# Mutating a nanobody against a DUF6471 protein

The starting design was a 118-residue nanobody (VHH) modelled on a mostly helical surface of its target, a DUF6471 domain-containing protein from Gammaproteobacteria.

Target sequence: MNPDQNIKNRHSLSPYKLAITRYIRSSLALKGMKYEDLSMALDKKGICMTPENLRSKTHKGMFSADLFAVIVDVLELEDTALQEILKQVKNV

Starting design: QVQLVESGGGLVQAGGSLRLSCAASRSLSDDYVVGWYRQAPGKQRELVADIFGEDSTNYADSVKGRFTIARDNAKNTAYLQMNSLKPEDTAVYYCNADLDDGTGENLWGQGTQVTVSS

Numbering is sequential along each chain, not by an antibody scheme. All structures and binding effects were computed, not measured, and may be mistaken.

The nanobody sat over two target arginines. Its CDR2 met target Arg22 through Asp50, Ser56 and Asn58, while its CDR3 met target Arg25 through Asn96 and Asp98, each aspartate forming a salt bridge. Framework Tyr37 and Trp108 rested against target Ala29.

## Asn58Leu and Asn106Leu

Asn58Leu with Asn106Leu came out ahead of the starting design in the prediction. In CDR2, Leu58 kept the asparagine's contacts with target Arg22 and Gln88. In CDR3, where Asn106 had only grazed the surface, leucine lay against target Arg25, Leu28 and Tyr35. Added nonpolar contact may have helped, though neither mutation was isolated. This variant became the reference, the running best on which further mutations were made.

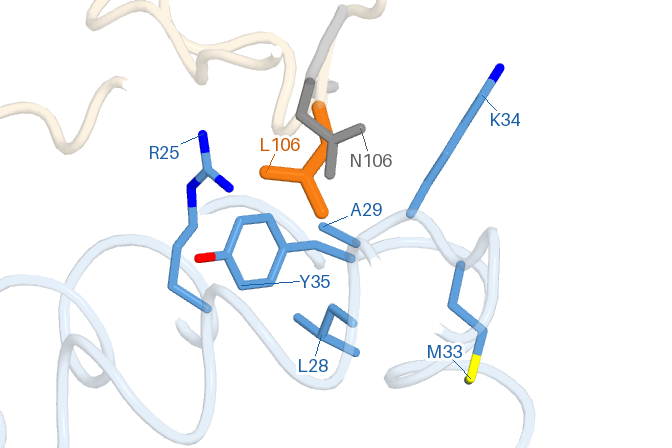
Asn106Leu near target Arg25, Leu28 and Tyr35, with the old side chain gray, the new one orange and target residues blue. These views use one predicted model apiece and draw its polar contacts as dashes; the discussion ignores those that don't recur across predictions.

## Ser56Tyr

Predicted affinity was lower with Ser56Tyr. The CDR2 serine had hydrogen-bonded to target Arg22 through both backbone and side chain. A bulky ring may have disturbed this, but the variant could not be placed reliably. The reference stood.

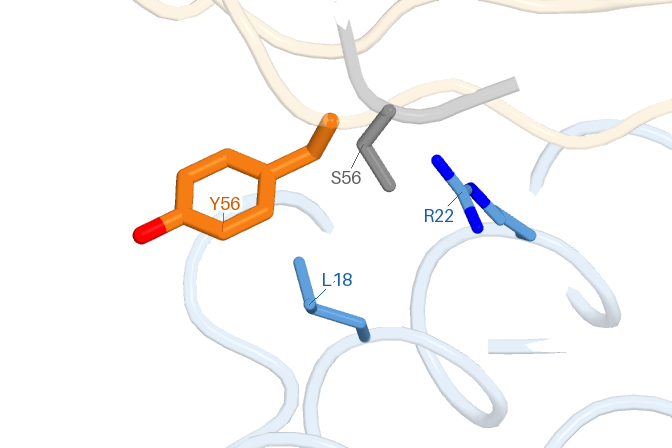
Ser56Tyr beside target Leu18 and Arg22.

## Leu58His, Asn96Asp and Gly104Val

The calculation disfavored Leu58His, Asn96Asp and Gly104Val together, and they were dropped. Leu58 had contacted target Arg22 and Gln88; in CDR3, Asn96 had hydrogen-bonded to target Arg25, and Gly104 had skimmed target Tyr35 and Arg55. Without a dependable structure, the cause remained open.

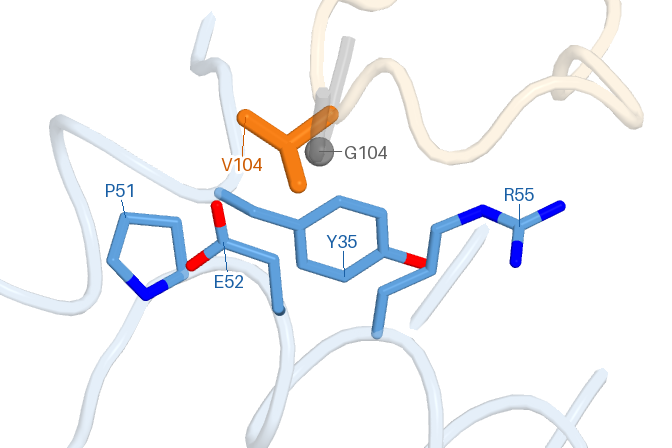
Gly104Val near target Tyr35, Glu52 and Arg55.

## Leu58Lys, Gly104Leu and Leu106Tyr

Leu58Lys, Gly104Leu and Leu106Tyr gave higher predicted affinity and entered the reference. Lys58 retained the leucine's partners, while Leu104 reached target Glu52 and Arg55. Tyr106 spread over target Arg25, Leu28, Ala29, Met33 and Lys34, hydrogen-bonding to the backbone of Leu28 and Met33. Binder Glu105 also gained bonds to the target backbone at Tyr35 and Glu36.

Tyrosine's ring and hydroxyl plausibly suited a patch offering both nonpolar side chains and exposed backbone, but the credit belonged to the whole set.

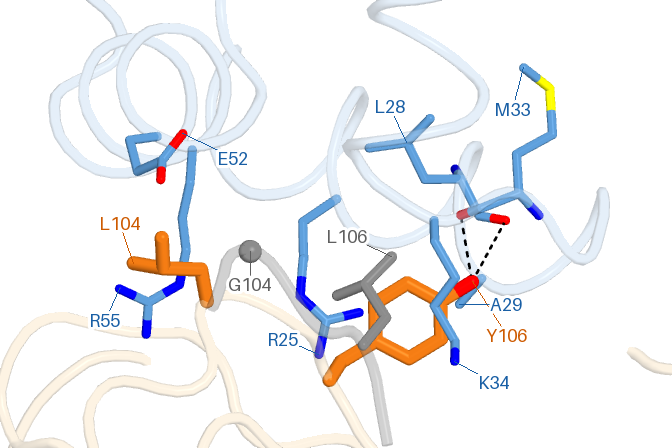
Leu106Tyr and Gly104Leu with target Arg25, Leu28, Met33, Glu52 and Arg55.

## Phe52Gln

Phe52Gln came out far ahead in the prediction and was carried forward. The CDR2 phenylalanine had leaned on target Leu18 and Thr21; glutamine instead hydrogen-bonded to the backbone of target His59. In CDR1, Val33 gained packing and a backbone hydrogen bond with that histidine, and binder Ser56 picked up target Leu18. The slimmer, polar side chain apparently let both loops settle against the target.

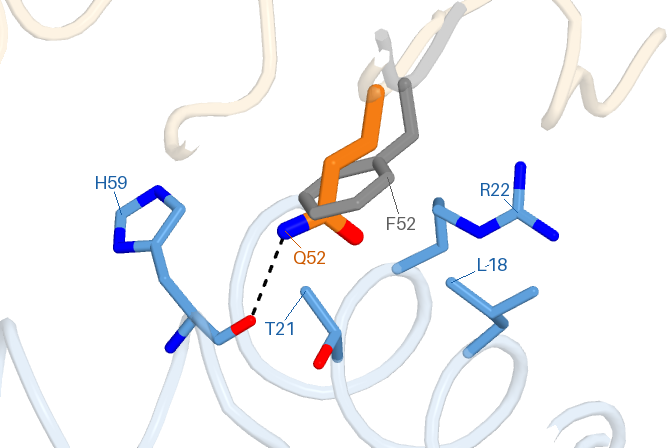
Phe52Gln among target Leu18, Thr21, Arg22 and His59.

## Ser56Tyr and Lys58Leu

Combining Ser56Tyr with Lys58Leu left predicted affinity much lower than the reference's. Tyr56 touched target Leu18 but lacked both of serine's hydrogen bonds to target Arg22, while Leu58 kept the lysine's partners. Binder Val33 and Gln52 lost their bonds to target His59, suggesting a disturbance beyond the mutated sites.

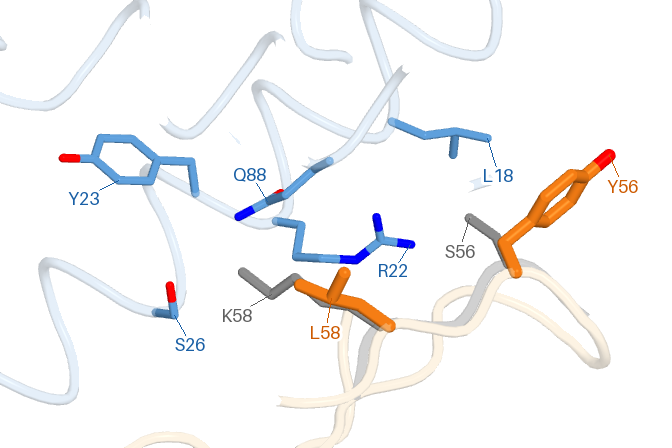
Ser56Tyr and Lys58Leu near target Leu18, Arg22 and Gln88.

## Asp31Ser, Ser56Tyr and Lys58Leu

The variant carrying Asp31Ser, Ser56Tyr and Lys58Leu fell behind in the prediction. In CDR1, Asp31 had brushed target His59, and serine found no stable partner. Tyr56 did hydrogen-bond to target Arg22 here, and Leu58 added target Asn91, but binder Val33 again lost target His59. The preserved arginine bonds might explain why the setback was milder than the preceding one.

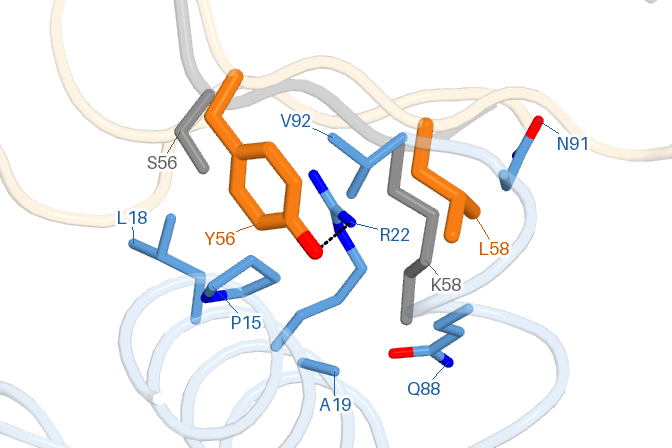
Ser56Tyr and Lys58Leu with target Leu18, Arg22, Gln88, Asn91 and Val92.

## Lys58Leu

On its own, Lys58Leu was strongly disfavored by the calculation. Both side chains lay against target Arg22 and Gln88, so local contacts did not explain the drop. In CDR1, Tyr32 lost target Arg55 and His59, and Val33 lost its bond to that histidine. Lysine may have supported the overall fit indirectly.

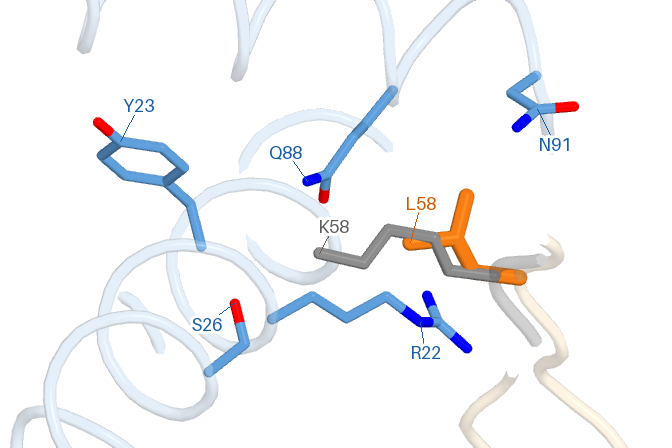
Lys58Leu beside target Arg22, Tyr23 and Gln88.

## Ala97Glu

Ala97Glu finished far behind the reference in the prediction. This CDR3 alanine had made only glancing contact with target Arg25. Although glutamate could in principle pair with arginine, no reliable binding arrangement emerged; perhaps the site had no room for a longer, charged side chain.

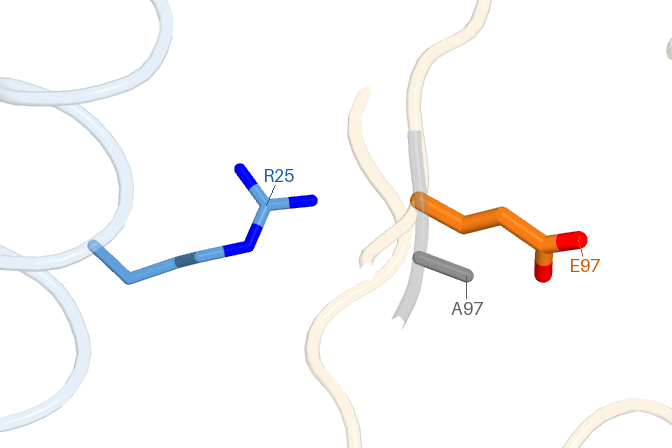
Ala97Glu next to target Arg25.

## Asp98Tyr, Leu99Gln and Tyr106Asp

Predicted affinity was far lower with Asp98Tyr, Leu99Gln and Tyr106Asp, all in CDR3. In the reference, Asp98 formed salt bridges with target Arg25 and Arg55 and hydrogen bonds with target Tyr35 and His59, while the Leu99 backbone bonded to target Arg55. The variant's placement was uncertain, but losing both that central charge and the Tyr106 ring was probably costly.

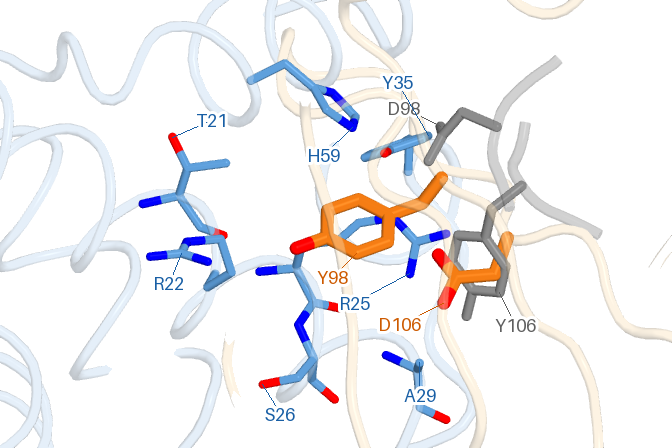
Tyr106Asp and Asp98Tyr overlaid on the reference pose, near target Arg25, Ala29, Tyr35 and His59.

## Asp50Glu, Gln52Ser and Leu104Phe

The calculation heavily disfavored Asp50Glu with Gln52Ser and Leu104Phe. Glu50 still touched target Arg22 but formed no salt bridge, despite its unchanged charge. Ser52 lacked the bond to target His59, which binder Val33 also released. Phe104 simply kept leucine's contact with target Glu52. Side-chain length at binder positions 50 and 52 may have mattered, though the effects were not separated.

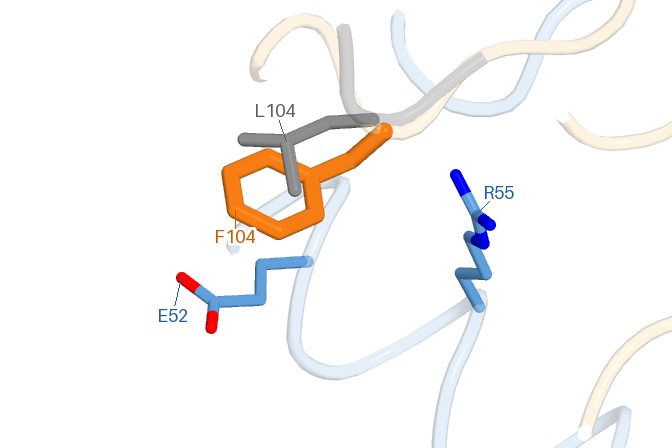
Leu104Phe beside target Glu52 and Arg55.

## Asp31Ser and Lys58Leu

Asp31Ser paired with Lys58Leu came out far behind in the prediction. Ser31 stayed at the fringe of target His59, and Leu58 stayed on target Arg22 and Gln88. As in every variant carrying Lys58Leu, binder Val33 lost its hydrogen bond to target His59, again suggesting an indirect cost.

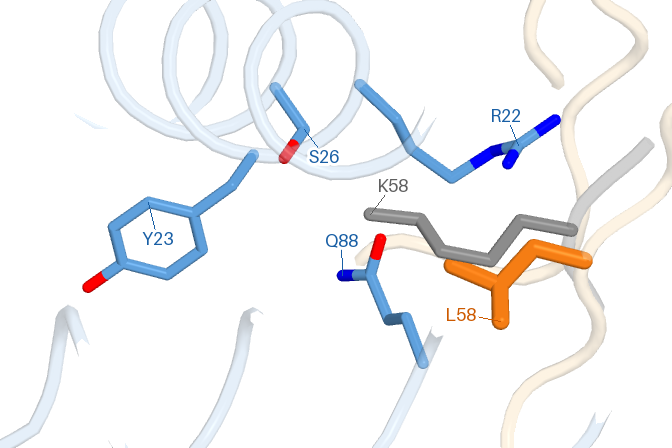
Lys58Leu with target Arg22, Tyr23, Ser26 and Gln88.

## Tyr32Gln and Leu99Gln

With Tyr32Gln and Leu99Gln, predicted affinity was sharply lower. Tyr32 had rested against target Arg55 and His59, whose flat groups suit an aromatic neighbor. Leu99 had bonded through its backbone, which glutamine could also do. The lost ring was thus a plausible cause, but no trustworthy complex was available to check.

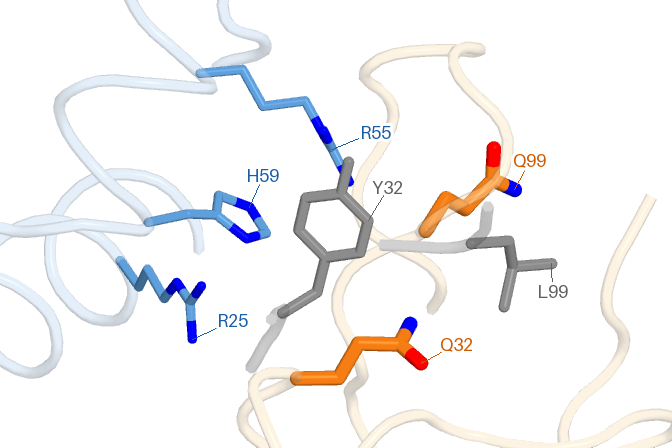
Tyr32Gln and Leu99Gln near target Arg25, Arg55 and His59.

## Tyr32Gln and Leu104Glu

Tyr32Gln plus Leu104Glu was strongly disfavored by the calculation. Besides removing the same ring, it put an acid where leucine had touched target Glu52. Charge repulsion may have contributed, although the binding geometry was unresolved.

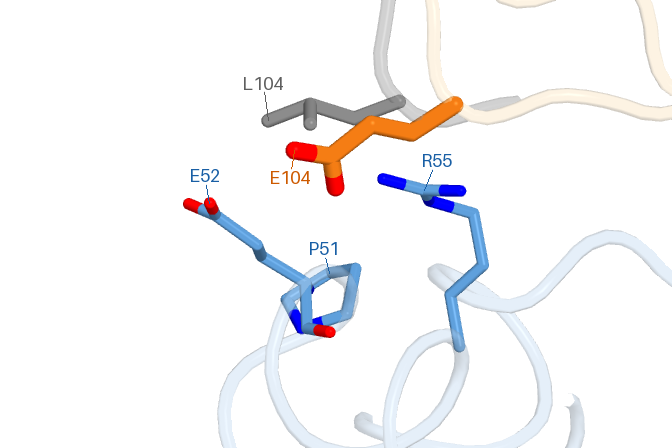
Leu104Glu beside target Pro51, Glu52 and Arg55.

## Leu104Gly and Tyr106Asn

Leu104Gly and Tyr106Asn, both returns to starting residues, put the variant far behind the reference in the prediction. They removed the leucine lying on target Glu52 and the tyrosine bonded to target Leu28 and Met33. No clear pose emerged, consistent with the larger pair helping to seat CDR3.

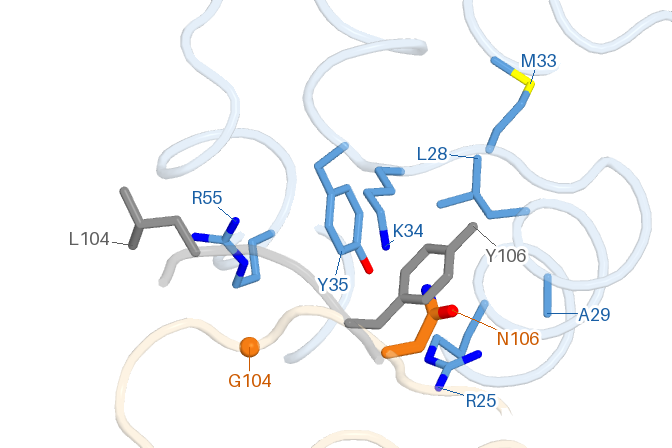
Tyr106Asn and Leu104Gly with target Leu28, Met33, Tyr35 and Arg55.

## Asp98Gly and Tyr106Ser

Asp98Gly with Tyr106Ser gave much lower predicted affinity. Glycine could not replace the salt bridges to target Arg25 and Arg55, and serine offered a hydroxyl without tyrosine's reach or surface. Either loss could have accounted for the poorly defined complex.

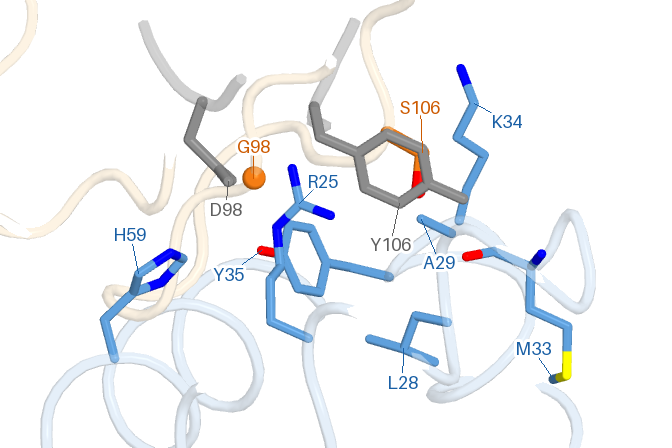
Tyr106Ser and Asp98Gly overlaid on the reference pose, near target Arg25, Leu28, Tyr35 and His59.

## Tyr32Ile, Leu99Glu and Tyr106Gly

Together, Tyr32Ile, Leu99Glu and Tyr106Gly were disfavored by a wide margin in the calculation. They removed the rings facing target His59 and Met33 and added an acid near target Arg55. The nanobody could not be positioned with confidence; any new attraction seemingly failed to offset the lost packing.

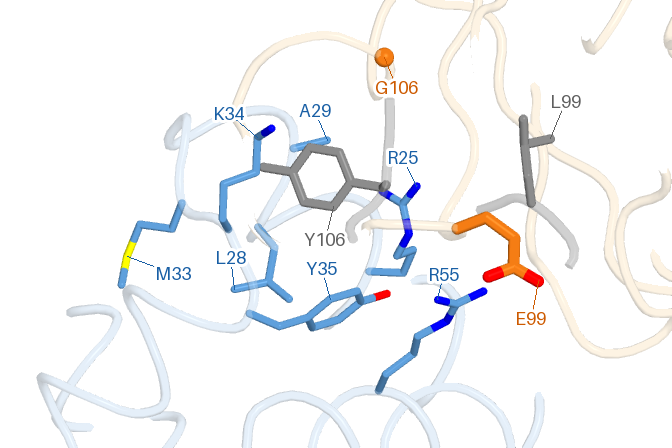
Tyr106Gly and Leu99Glu overlaid on the reference pose, near target Arg25, Leu28, Met33 and Arg55.

## The final design and what the target wants

The best design was the Phe52Gln variant, which also carried Asn58Lys, Gly104Leu and Asn106Tyr relative to the start. Its predicted affinity was far higher than the starting design's, and its interface was modelled with confidence.

Final design: QVQLVESGGGLVQAGGSLRLSCAASRSLSDDYVVGWYRQAPGKQRELVADIQGEDSTKYADSVKGRFTIARDNAKNTAYLQMNSLKPEDTAVYYCNADLDDGTLEYLWGQGTQVTVSS

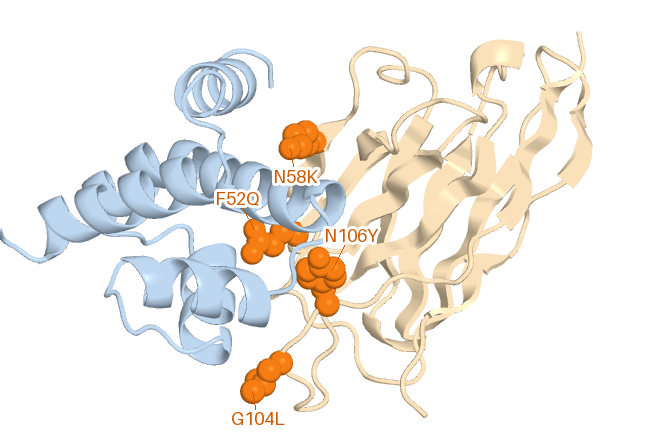
The final complex, with the target pale blue, the binder pale orange and side chains that differ from the start as orange spheres.

The predictions favored a binder that met the target's arginines with short polar side chains: Asp50 and Ser56 at target Arg22, and Asp98 between target Arg25 and Arg55. Around these, they favored aromatic Tyr32 and Tyr106 and nonpolar Leu104, although most of this evidence came from combined mutations. Single mutations gave the clearest support to Gln52, whose amide reached the backbone of target His59, and to lysine over leucine at binder position 58.

The calculations disfavored tyrosine at binder position 56, glutamate at 97, and combinations that removed Asp98 or either of those tyrosines. Every variant seen to loosen the hold of binder Val33 on target His59 also came out behind in the prediction, even when it gained contacts elsewhere.